# Single mutations in a minibinder against a prophage protein

The binder covers a largely helical surface of its target, a prophage protein, where aliphatic side chains and tyrosines lie among charged and polar residues. The binder is an 84-residue minibinder with three helices. All structures are computed, and each reported effect comes from an assessment of the predicted interface, not from a measurement.

Target sequence: MTTIGKVKIVEIEDGPFMTDGEIAKYLYKTEVLDEKGNIDKKSNAYLRAQGNIKKFADNTPDGFVIDVDGRLTHLIAFLAWSIWSKKYRGMSRAPKFIDYFTENKNTLTSIL

Starting binder sequence: SAPLVFAYDSLLIVKVLLAKLPEDDPAGREGRRRLRGLERRIERVRRDGGMSEEAAERELKSIYREARRVADEVDEEIERRARQ

This is the structural model for those sequences.
């Protein structure tokens, strides 16, 4: 039900928007989970994901990160930013992030 | 573990690059076959509770390096086609 509700909301709204834990689980699968299958916020995988989400939140245009009873982050924008930032790190002629996101959002959506 | 995270990050890049190739493209099919192989290797490392930490790290680094090679090869092919 939660997944259906999240997916349904995303299909109506620009998204999906996800919690830090949901993004960490998408990225690193069971590495972020404890023995009971709950998000282990002390795991190295969770902390790495959370640190990267915070960097994105600090550097993104308005609208990709919102605070509705906690941080919700636009998954596709975050993935695009993660790839863009690694590909163009230190380059003086990097395309603007928003242009990269616009060009790649359909491709990124297709692999979800 | 850090090696596992790097491997997953690299596989994500491979998936994105492969999605830019046509569904019936031979390079795309080969790349997807290699990707599935890498995913199976990661899962084997995760399931093998008897593997030493050192052996797991070596295998995950090998997986990461192969994922980087697949990504580089696919990216080069995409760029080559863009210049044609």
């Amino acid at each position: 039900m939660t997944t259906i509700g999240k997916v349904k909301i995303v299909e109506i709204e620009d998204g999906p928007f996800m919690t830090d834990g949901e993004i960490a689980k998408y990225l690193y699968k069971t590495e972020v989970l404890d023995e009971k299958g709950n998000i282990d916020k002390k795991s190295n995988a969770y902390l790495r994901a959370q640190g990267n989400i915070k960097k994105f939140a600090d550097n993104t245009p308005d609208g990709f990160v919102i605070d509705v009873d906690g941080r919700l982050t636009h998954l596709i924008a975050f993935l695009a930013w993660s790839i863009w930032s690694k590909k163009y790190r230190g380059m003086s002629r990097a395309p603007k992030f928003i242009d990269y996101f616009t060009e790649n959002k359909n491709t990124l959506t297709s692999i979800l | 573990s850090a090696p596992l995270v790097f491997a997953y990050d690299s596989l994500l890049i491979v998936k994105v690059l492969l999605a830019k190739l046509p569904e019936d493209d031979p390079a795309g099919r080969e790349g997807r076959r290699r990707l599935r192989g890498l995913e199976r290797r990661i899962e084997r490392v995760r399931r093998d509770g008897g593997m030493s930490e050192e052996a797991a790290e070596r295998e995950l680094k090998s997986i990461y390096r192969e994922a980087r090679r697949v990504a580089d090869e696919v990216d080069e092919e995409i760029e080559r086609r863009a210049r044609q």

Each candidate carries one mutation and is compared with the parent sequence, meaning the best design up to that point. Mutated residues always belong to the binder.

## 1. Asparagine in place of Lys15

Lys15, on helix 1, only grazes target Ile111. Asparagine, when placed here in the parent sequence, shifts predicted binding unfavorably and is not kept. The candidate cannot be positioned reliably on the target, and the lysine's marginal contact does not explain the loss.

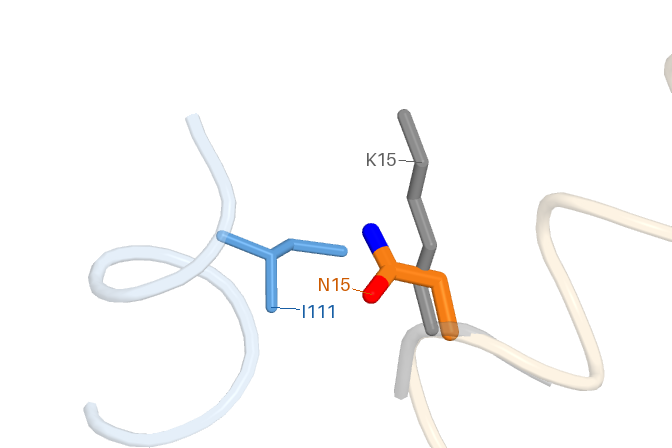
Asparagine in place of Lys15 near target Ile111, with the old side chain in gray, the new one in orange and the target residue in blue. Here and below, any dashes link polar atoms that lie close in one sampled model; the description keeps to bonds found in a majority of the models.

## 2. Aspartate in place of Phe6

Phe6, on helix 1, rests against target Arg48. The predicted outcome for aspartate is a gain of affinity. Asp6 forms a salt bridge with Arg48, which suggests that the positive guanidinium group is better served by a carboxylate than by an aromatic ring. This candidate becomes the parent sequence.

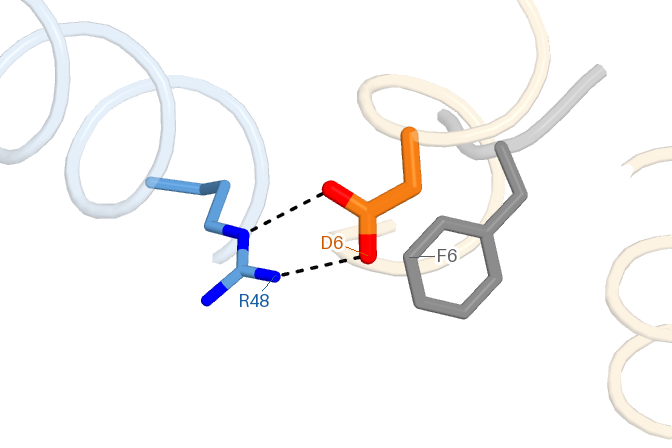
Aspartate in place of Phe6, with target Arg48.

## 3. Isoleucine in place of Val16

Val16, on helix 1, sits against target Ile83, Leu108 and Ile111. Isoleucine probably makes no real difference to predicted affinity. It touches the same residues, so this hydrophobic patch appears to accept an extra carbon without rewarding it. Valine is retained.

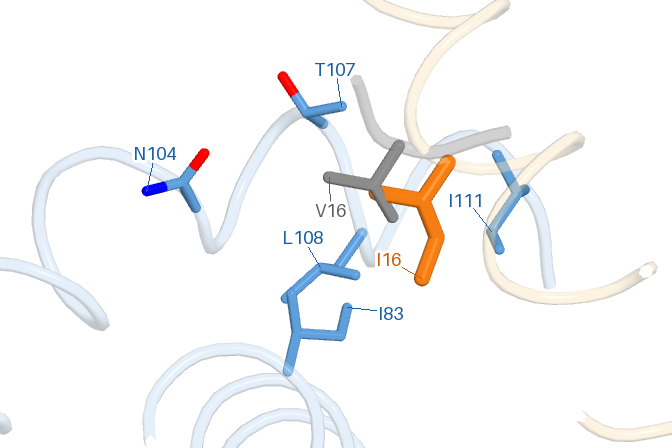
Isoleucine in place of Val16, with target Ile83, Asn104, Thr107, Leu108 and Ile111.

## 4. Tyrosine in place of Ala19

Ala19, on helix 1, makes only glancing contact with target Thr107 and Ile111. The effect of tyrosine is to reduce predicted binding. Tyr19 lies against both residues and target Ser110, to which it also hydrogen-bonds. These added contacts do not account for the loss, although the large ring may be costly to accommodate. Alanine stays.

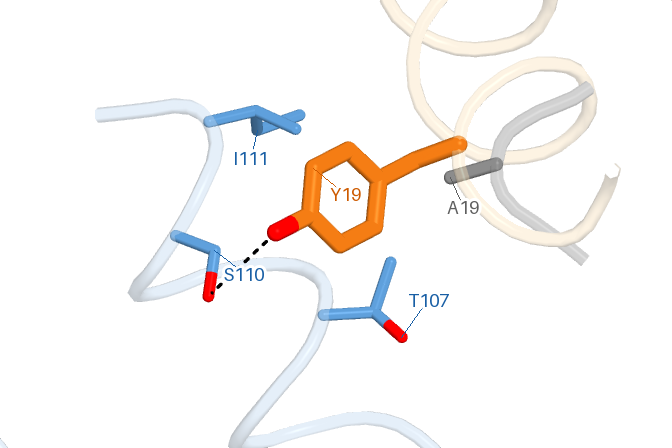
Tyrosine in place of Ala19, with target Thr107, Ser110 and Ile111.

## 5. Glutamate in place of Tyr64

Tyr64, on helix 3, has no persistent contact with the target. The model estimates that glutamate boosts binding. Glu64 has no lasting contact either, so the cause is presumably indirect, perhaps a more negative binder facing a site with several basic residues. The mutation is carried forward.

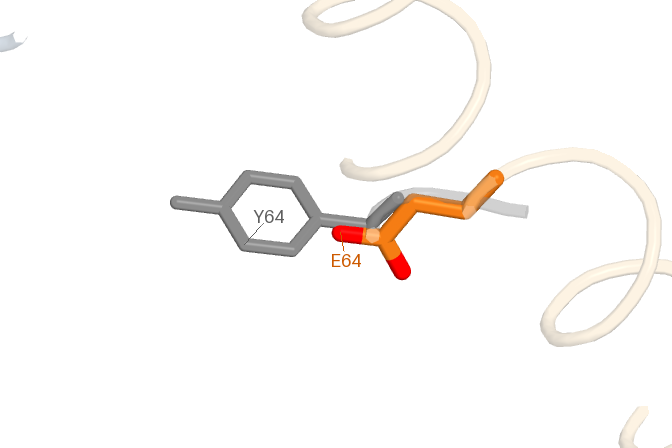
Glutamate in place of Tyr64, with no target residue near enough to be drawn.

## 6. Phenylalanine in place of Arg68

Arg68, a turn further along helix 3, does not consistently touch the target. In the modelled complex, the phenylalanine variant binds more favorably than the parent sequence. Phe68 leans on target Lys86, while target Lys87 gains packing from binder Leu17 and Asp75 and a salt bridge with binder Asp72. Exchanging a positive charge for a nonpolar ring plausibly lets helix 3 settle against these lysines. Phe68 joins Asp6 and Glu64 in the parent sequence.

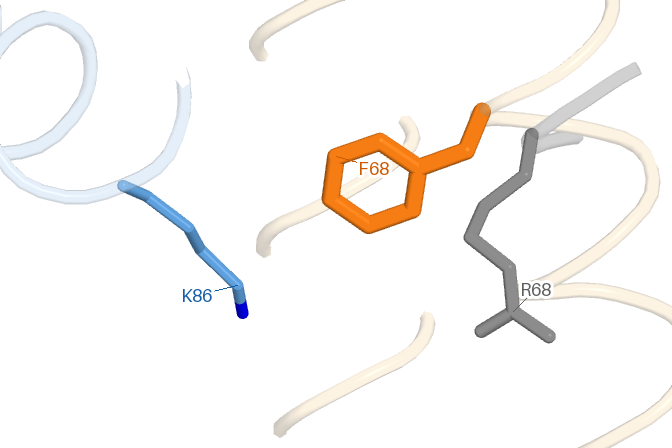
Phenylalanine in place of Arg68, with target Lys86.

## 7. Leucine in place of Asp9

Asp9, on helix 1, packs against and hydrogen-bonds to target Tyr28, and forms salt bridges with target Arg48 and Lys86. Placed in the parent sequence, leucine shifts predicted binding very unfavorably. Leu9 touches only target Ser82. Binder Ala2 picks up a contact with Arg48, but the contacts just gained at target Lys87 disappear. A nonpolar side chain apparently cannot sustain this polar network, and Asp9 is kept.

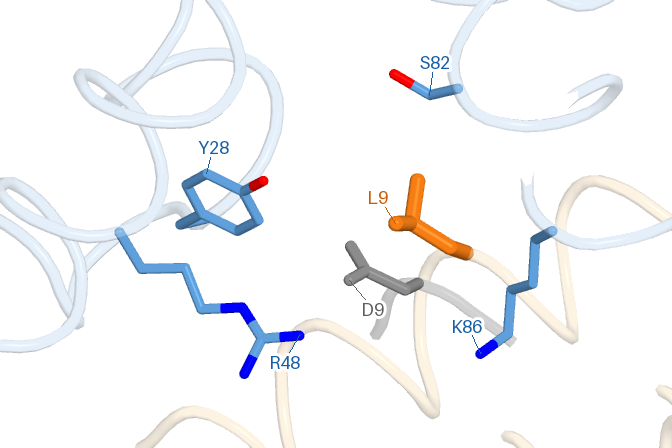
Leucine in place of Asp9, with target Tyr28, Arg48, Ser82 and Lys86.

## 8. Asparagine in place of Asp75

Asp75, on helix 3, lies against target Lys87 and Tyr88, with a salt bridge to the first and a hydrogen bond to the second. The predicted outcome for asparagine is a large loss of affinity. Asn75 merely brushes Lys87, and binder Leu17 loses contact with that lysine. Because the amide is close to aspartate in size, the missing charge is the likely cause. The parent sequence stands.

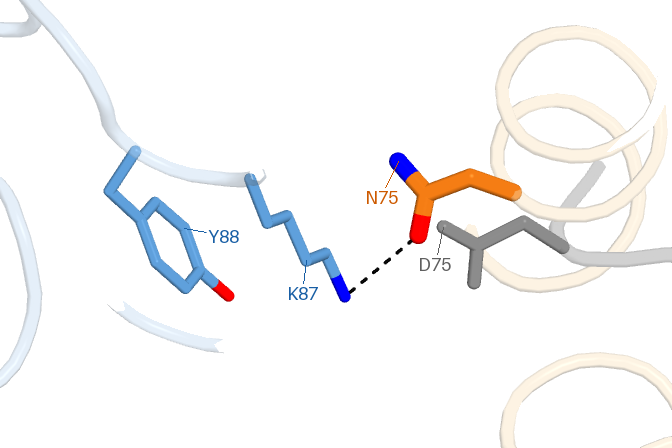
Asparagine in place of Asp75, with target Lys87 and Tyr88.

## 9. Tyrosine in place of Asp6

Asp6 forms a salt bridge with target Arg48. For tyrosine, the prediction points to a large loss in affinity. The ring rests on Arg48, as the original phenylalanine does, without pairing with its charge. Binder Ile13 also parts from target Ile83, and binder Leu17 and Asp72 lose their links to target Lys87. The salt bridge may therefore help seat the whole binder, and Asp6 remains.

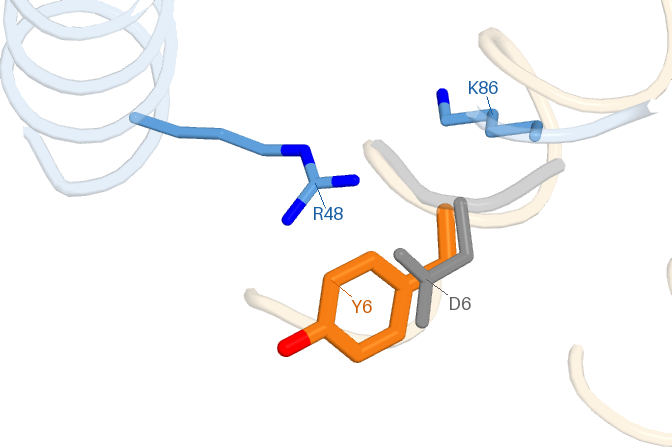
Tyrosine in place of Asp6, with target Arg48 and Lys86.

## 10. Glutamate in place of Asp9

Asp9 links target Tyr28, Arg48 and Lys86. Glutamate, one methylene longer, sharply reduces predicted binding. Glu9 keeps the interactions with Tyr28 and Lys86 and adds a hydrogen bond to target Asn52. Its salt bridge to Arg48 is absent, though binder Ala2 now touches that residue. Charge alone seems insufficient here, and the carboxylate probably needs the shorter reach of aspartate. The mutation is dropped.

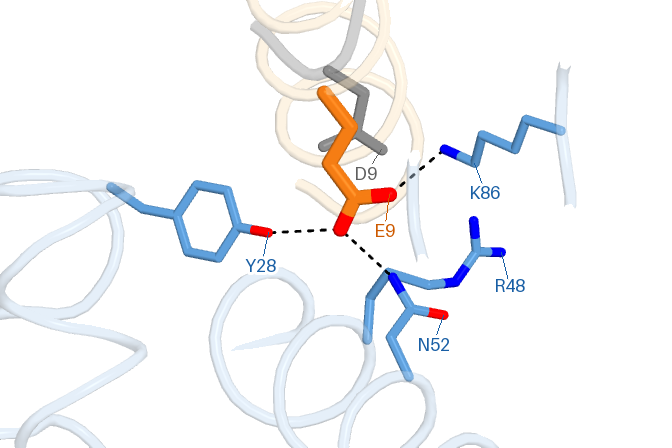
Glutamate in place of Asp9, with target Tyr28, Arg48, Asn52 and Lys86.

## 11. Leucine in place of Asp75

The Asp75 carboxylate engages target Lys87 and Tyr88. The model estimates that leucine greatly diminishes binding. No dependable arrangement of the complex emerges, so new contacts cannot be assigned. Leucine is branched like aspartate, but its side chain forms neither salt bridges nor hydrogen bonds, which probably explains the result. The parent sequence is unchanged.

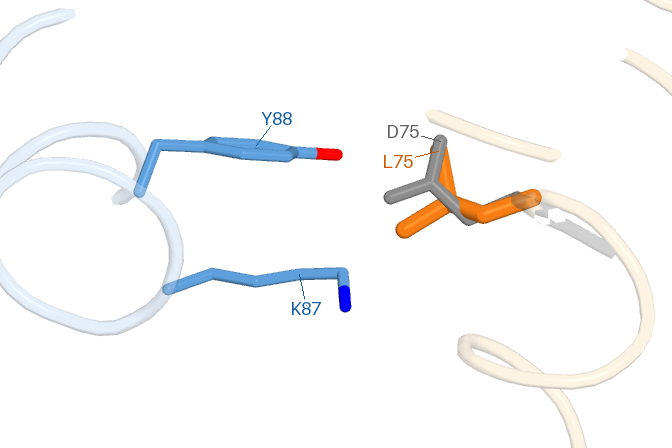
Leucine in place of Asp75, overlaid on the parent's pose, with target Lys87 and Tyr88.

## 12. Serine in place of Val5

Val5, on helix 1, nestles among target Tyr28, Ala45 and Arg48. In the computed complex, the serine variant binds less favorably than the parent sequence. Ser5 still touches Tyr28 and Arg48 but not Ala45. Binder Asp9 loses its salt bridge to target Lys86, and binder Leu17 and Asp72 lose their hold on target Lys87. Valine's nonpolar bulk likely steadies this end of the helix, and it is retained.

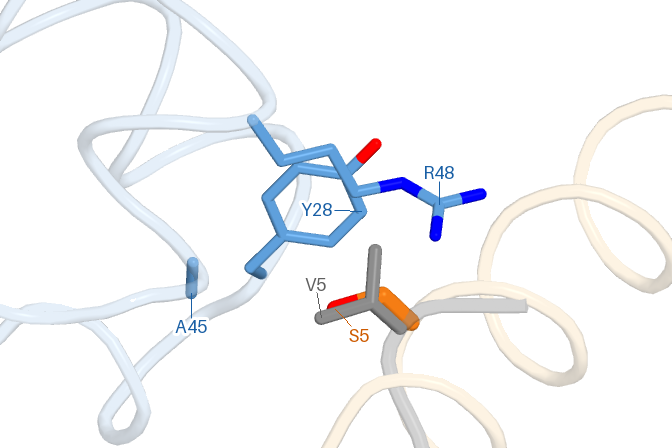
Serine in place of Val5, with target Tyr28, Ala45 and Arg48.

## 13. Tryptophan in place of Ile13

Ile13, midway along helix 1, contacts target Ile83, Lys86 and Lys87. Introducing tryptophan causes a large unfavorable shift in predicted binding. Trp13 keeps Ile83 and Lys87, but binder Asp9 loses its salt bridges and binder Leu17 leaves Lys87. New contacts from binder Ala2 to target Arg48 and from binder Leu12 to target Leu79 do not compensate. The bulky indole probably displaces the helix, and Ile13 stays.

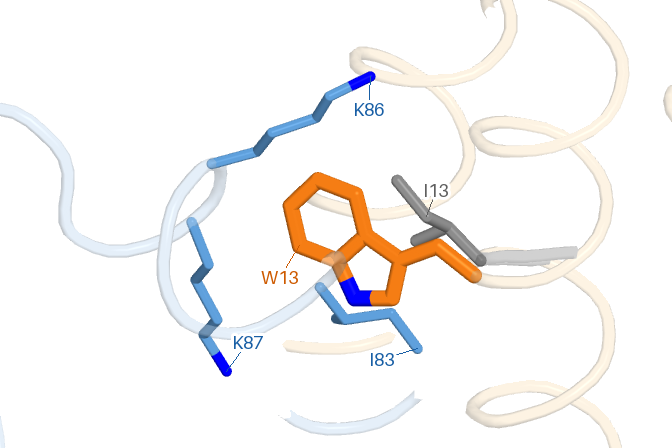
Tryptophan in place of Ile13, with target Ile83, Lys86 and Lys87.

## 14. Phenylalanine in place of Asp75

Asp75 makes both packing and polar contacts with target Lys87 and Tyr88. For phenylalanine, the predicted outcome is a steep loss of affinity, and the binder's placement becomes uncertain. A ring could in principle lie against lysine or tyrosine, but it appears to be no substitute for the carboxylate. The candidate is set aside.

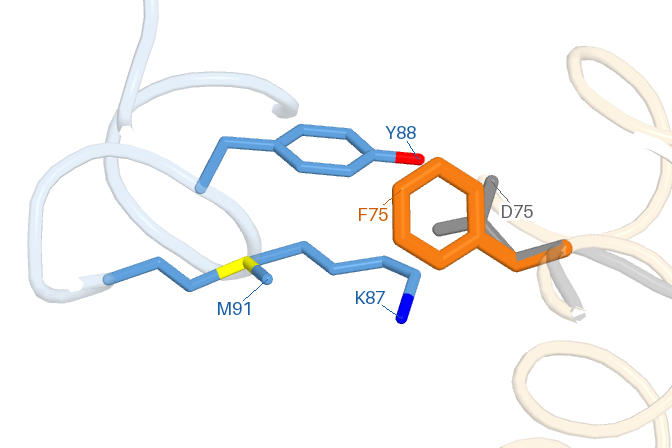
Phenylalanine in place of Asp75, overlaid on the parent's pose, with target Lys87, Tyr88 and Met91.

## 15. Valine in place of Asp9

Asp9 pairs with target Arg48 and Lys86 while hydrogen-bonding to target Tyr28. With valine, a large loss in affinity is expected. The model gives no trustworthy pose from which to read contacts. Taken with leucine and glutamate, the result suggests that this position needs both the charge and the length of aspartate, which is kept.

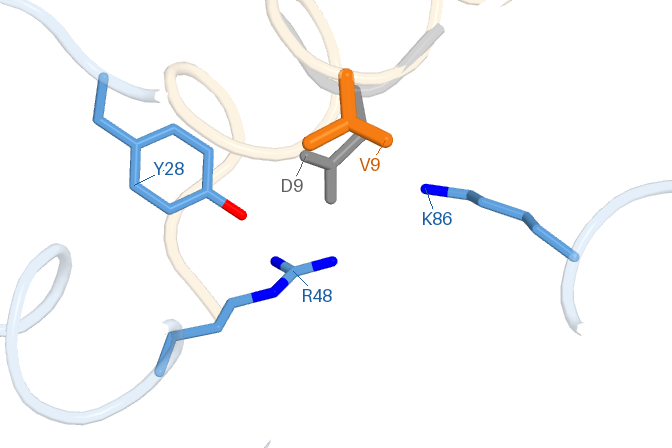
Valine in place of Asp9, overlaid on the parent's pose, with target Tyr28, Arg48 and Lys86.

## 16. Tryptophan in place of Asp6

Asp6 forms an ion pair with target Arg48. Tryptophan greatly reduces modelled binding. Trp6 lies against the arginine, while the links from binder Leu17 and Asp72 to target Lys87 vanish, as does the hydrogen bond from binder Asp75 to target Tyr88. Every aromatic residue examined here ranks below aspartate, consistent with a preference for negative charge. Asp6 is retained.

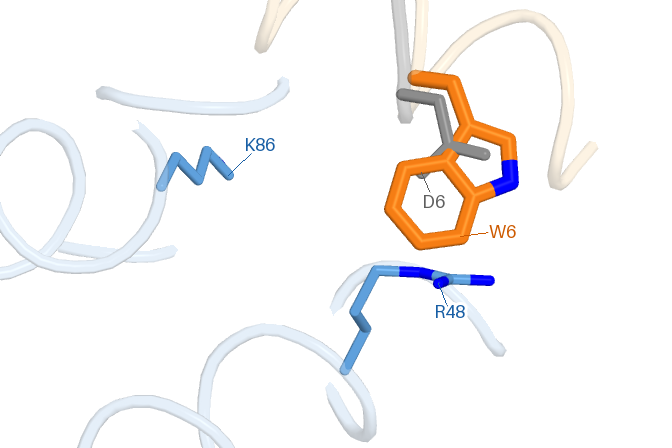
Tryptophan in place of Asp6, with target Arg48 and Lys86.

## 17. Tyrosine in place of Phe68

Phe68 rests on target Lys86. The model estimates that tyrosine diminishes binding. Tyr68 scarcely reaches Lys86, and binder Asp75 no longer packs against target Lys87. The added hydroxyl may need room or solvation that keeps the ring from lying close to the target. Phenylalanine stays.

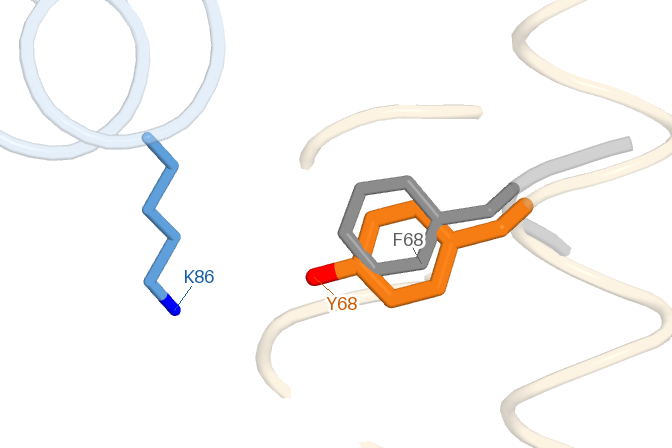
Tyrosine in place of Phe68, with target Lys86.

## 18. Glutamine in place of Lys20

Lys20, near the end of helix 1, hydrogen-bonds to target Asn104. In the modelled complex, the glutamine variant binds far less favorably than the parent sequence. Gln20 only skims target Asn104 and Thr107. Binder Leu17 and Asp72 lose their interactions with target Lys87, and binder Asp75 its hydrogen bond to target Tyr88. Lysine's longer reach and charged tip may anchor this edge of the interface, and it is kept.

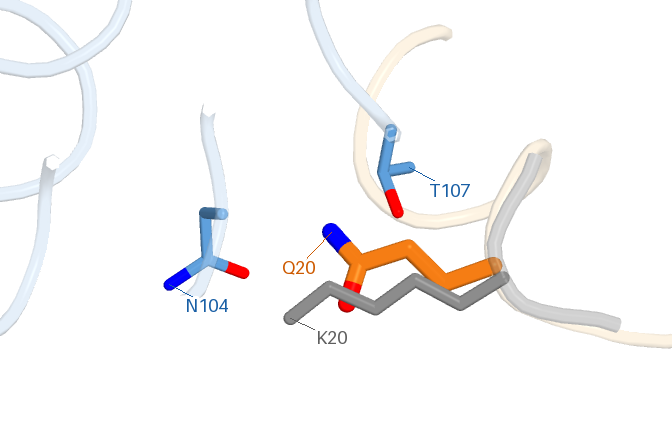
Glutamine in place of Lys20, with target Asn104 and Thr107.

## Final design

The best design of the series is candidate 6, which combines aspartate in place of Phe6, glutamate in place of Tyr64 and phenylalanine in place of Arg68. Its predicted binding is far better than that of the starting design, and its interface is modelled with confidence.

Final binder sequence: SAPLVDAYDSLLIVKVLLAKLPEDDPAGREGRRRLRGLERRIERVRRDGGMSEEAAERELKSIEREAFRVADEVDEEIERRARQ

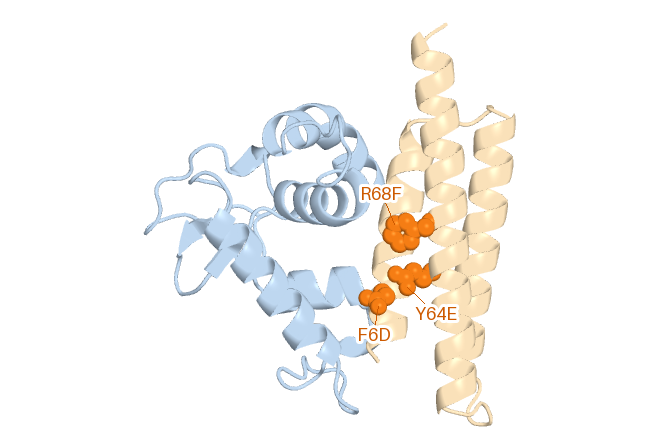
The whole final complex, with the target in pale blue, the binder in pale orange and the side chains that differ from the start as orange spheres.

## What the predictions favor against this target

The predictions favor carboxylates placed precisely against the target's basic residues. Binder Asp6 pairs with target Arg48, binder Asp9 joins target Tyr28, Arg48 and Lys86, and binder Asp75 engages target Lys87 and Tyr88. Salt bridges from binder Asp72 to target Lys87 and from binder Arg46 to target Glu31 are also present, but no mutation tests them directly.

Around these charges, the predictions favor well-fitted nonpolar side chains on the binder: valine at position 5, isoleucine at 13, valine or isoleucine at 16, and phenylalanine at 68. They also prefer lysine at 20 for its hydrogen bond to target Asn104. Binder Lys15, Ala19 and Glu64 each outrank the one alternative examined, for reasons the contacts leave open.

The changes to avoid, by these predictions, are neutral residues at binder positions 6, 9 and 75, a longer acid at 9, large aromatics at 13 and 19, more polar side chains at 5 and 68, and amides in place of the lysines at 15 and 20.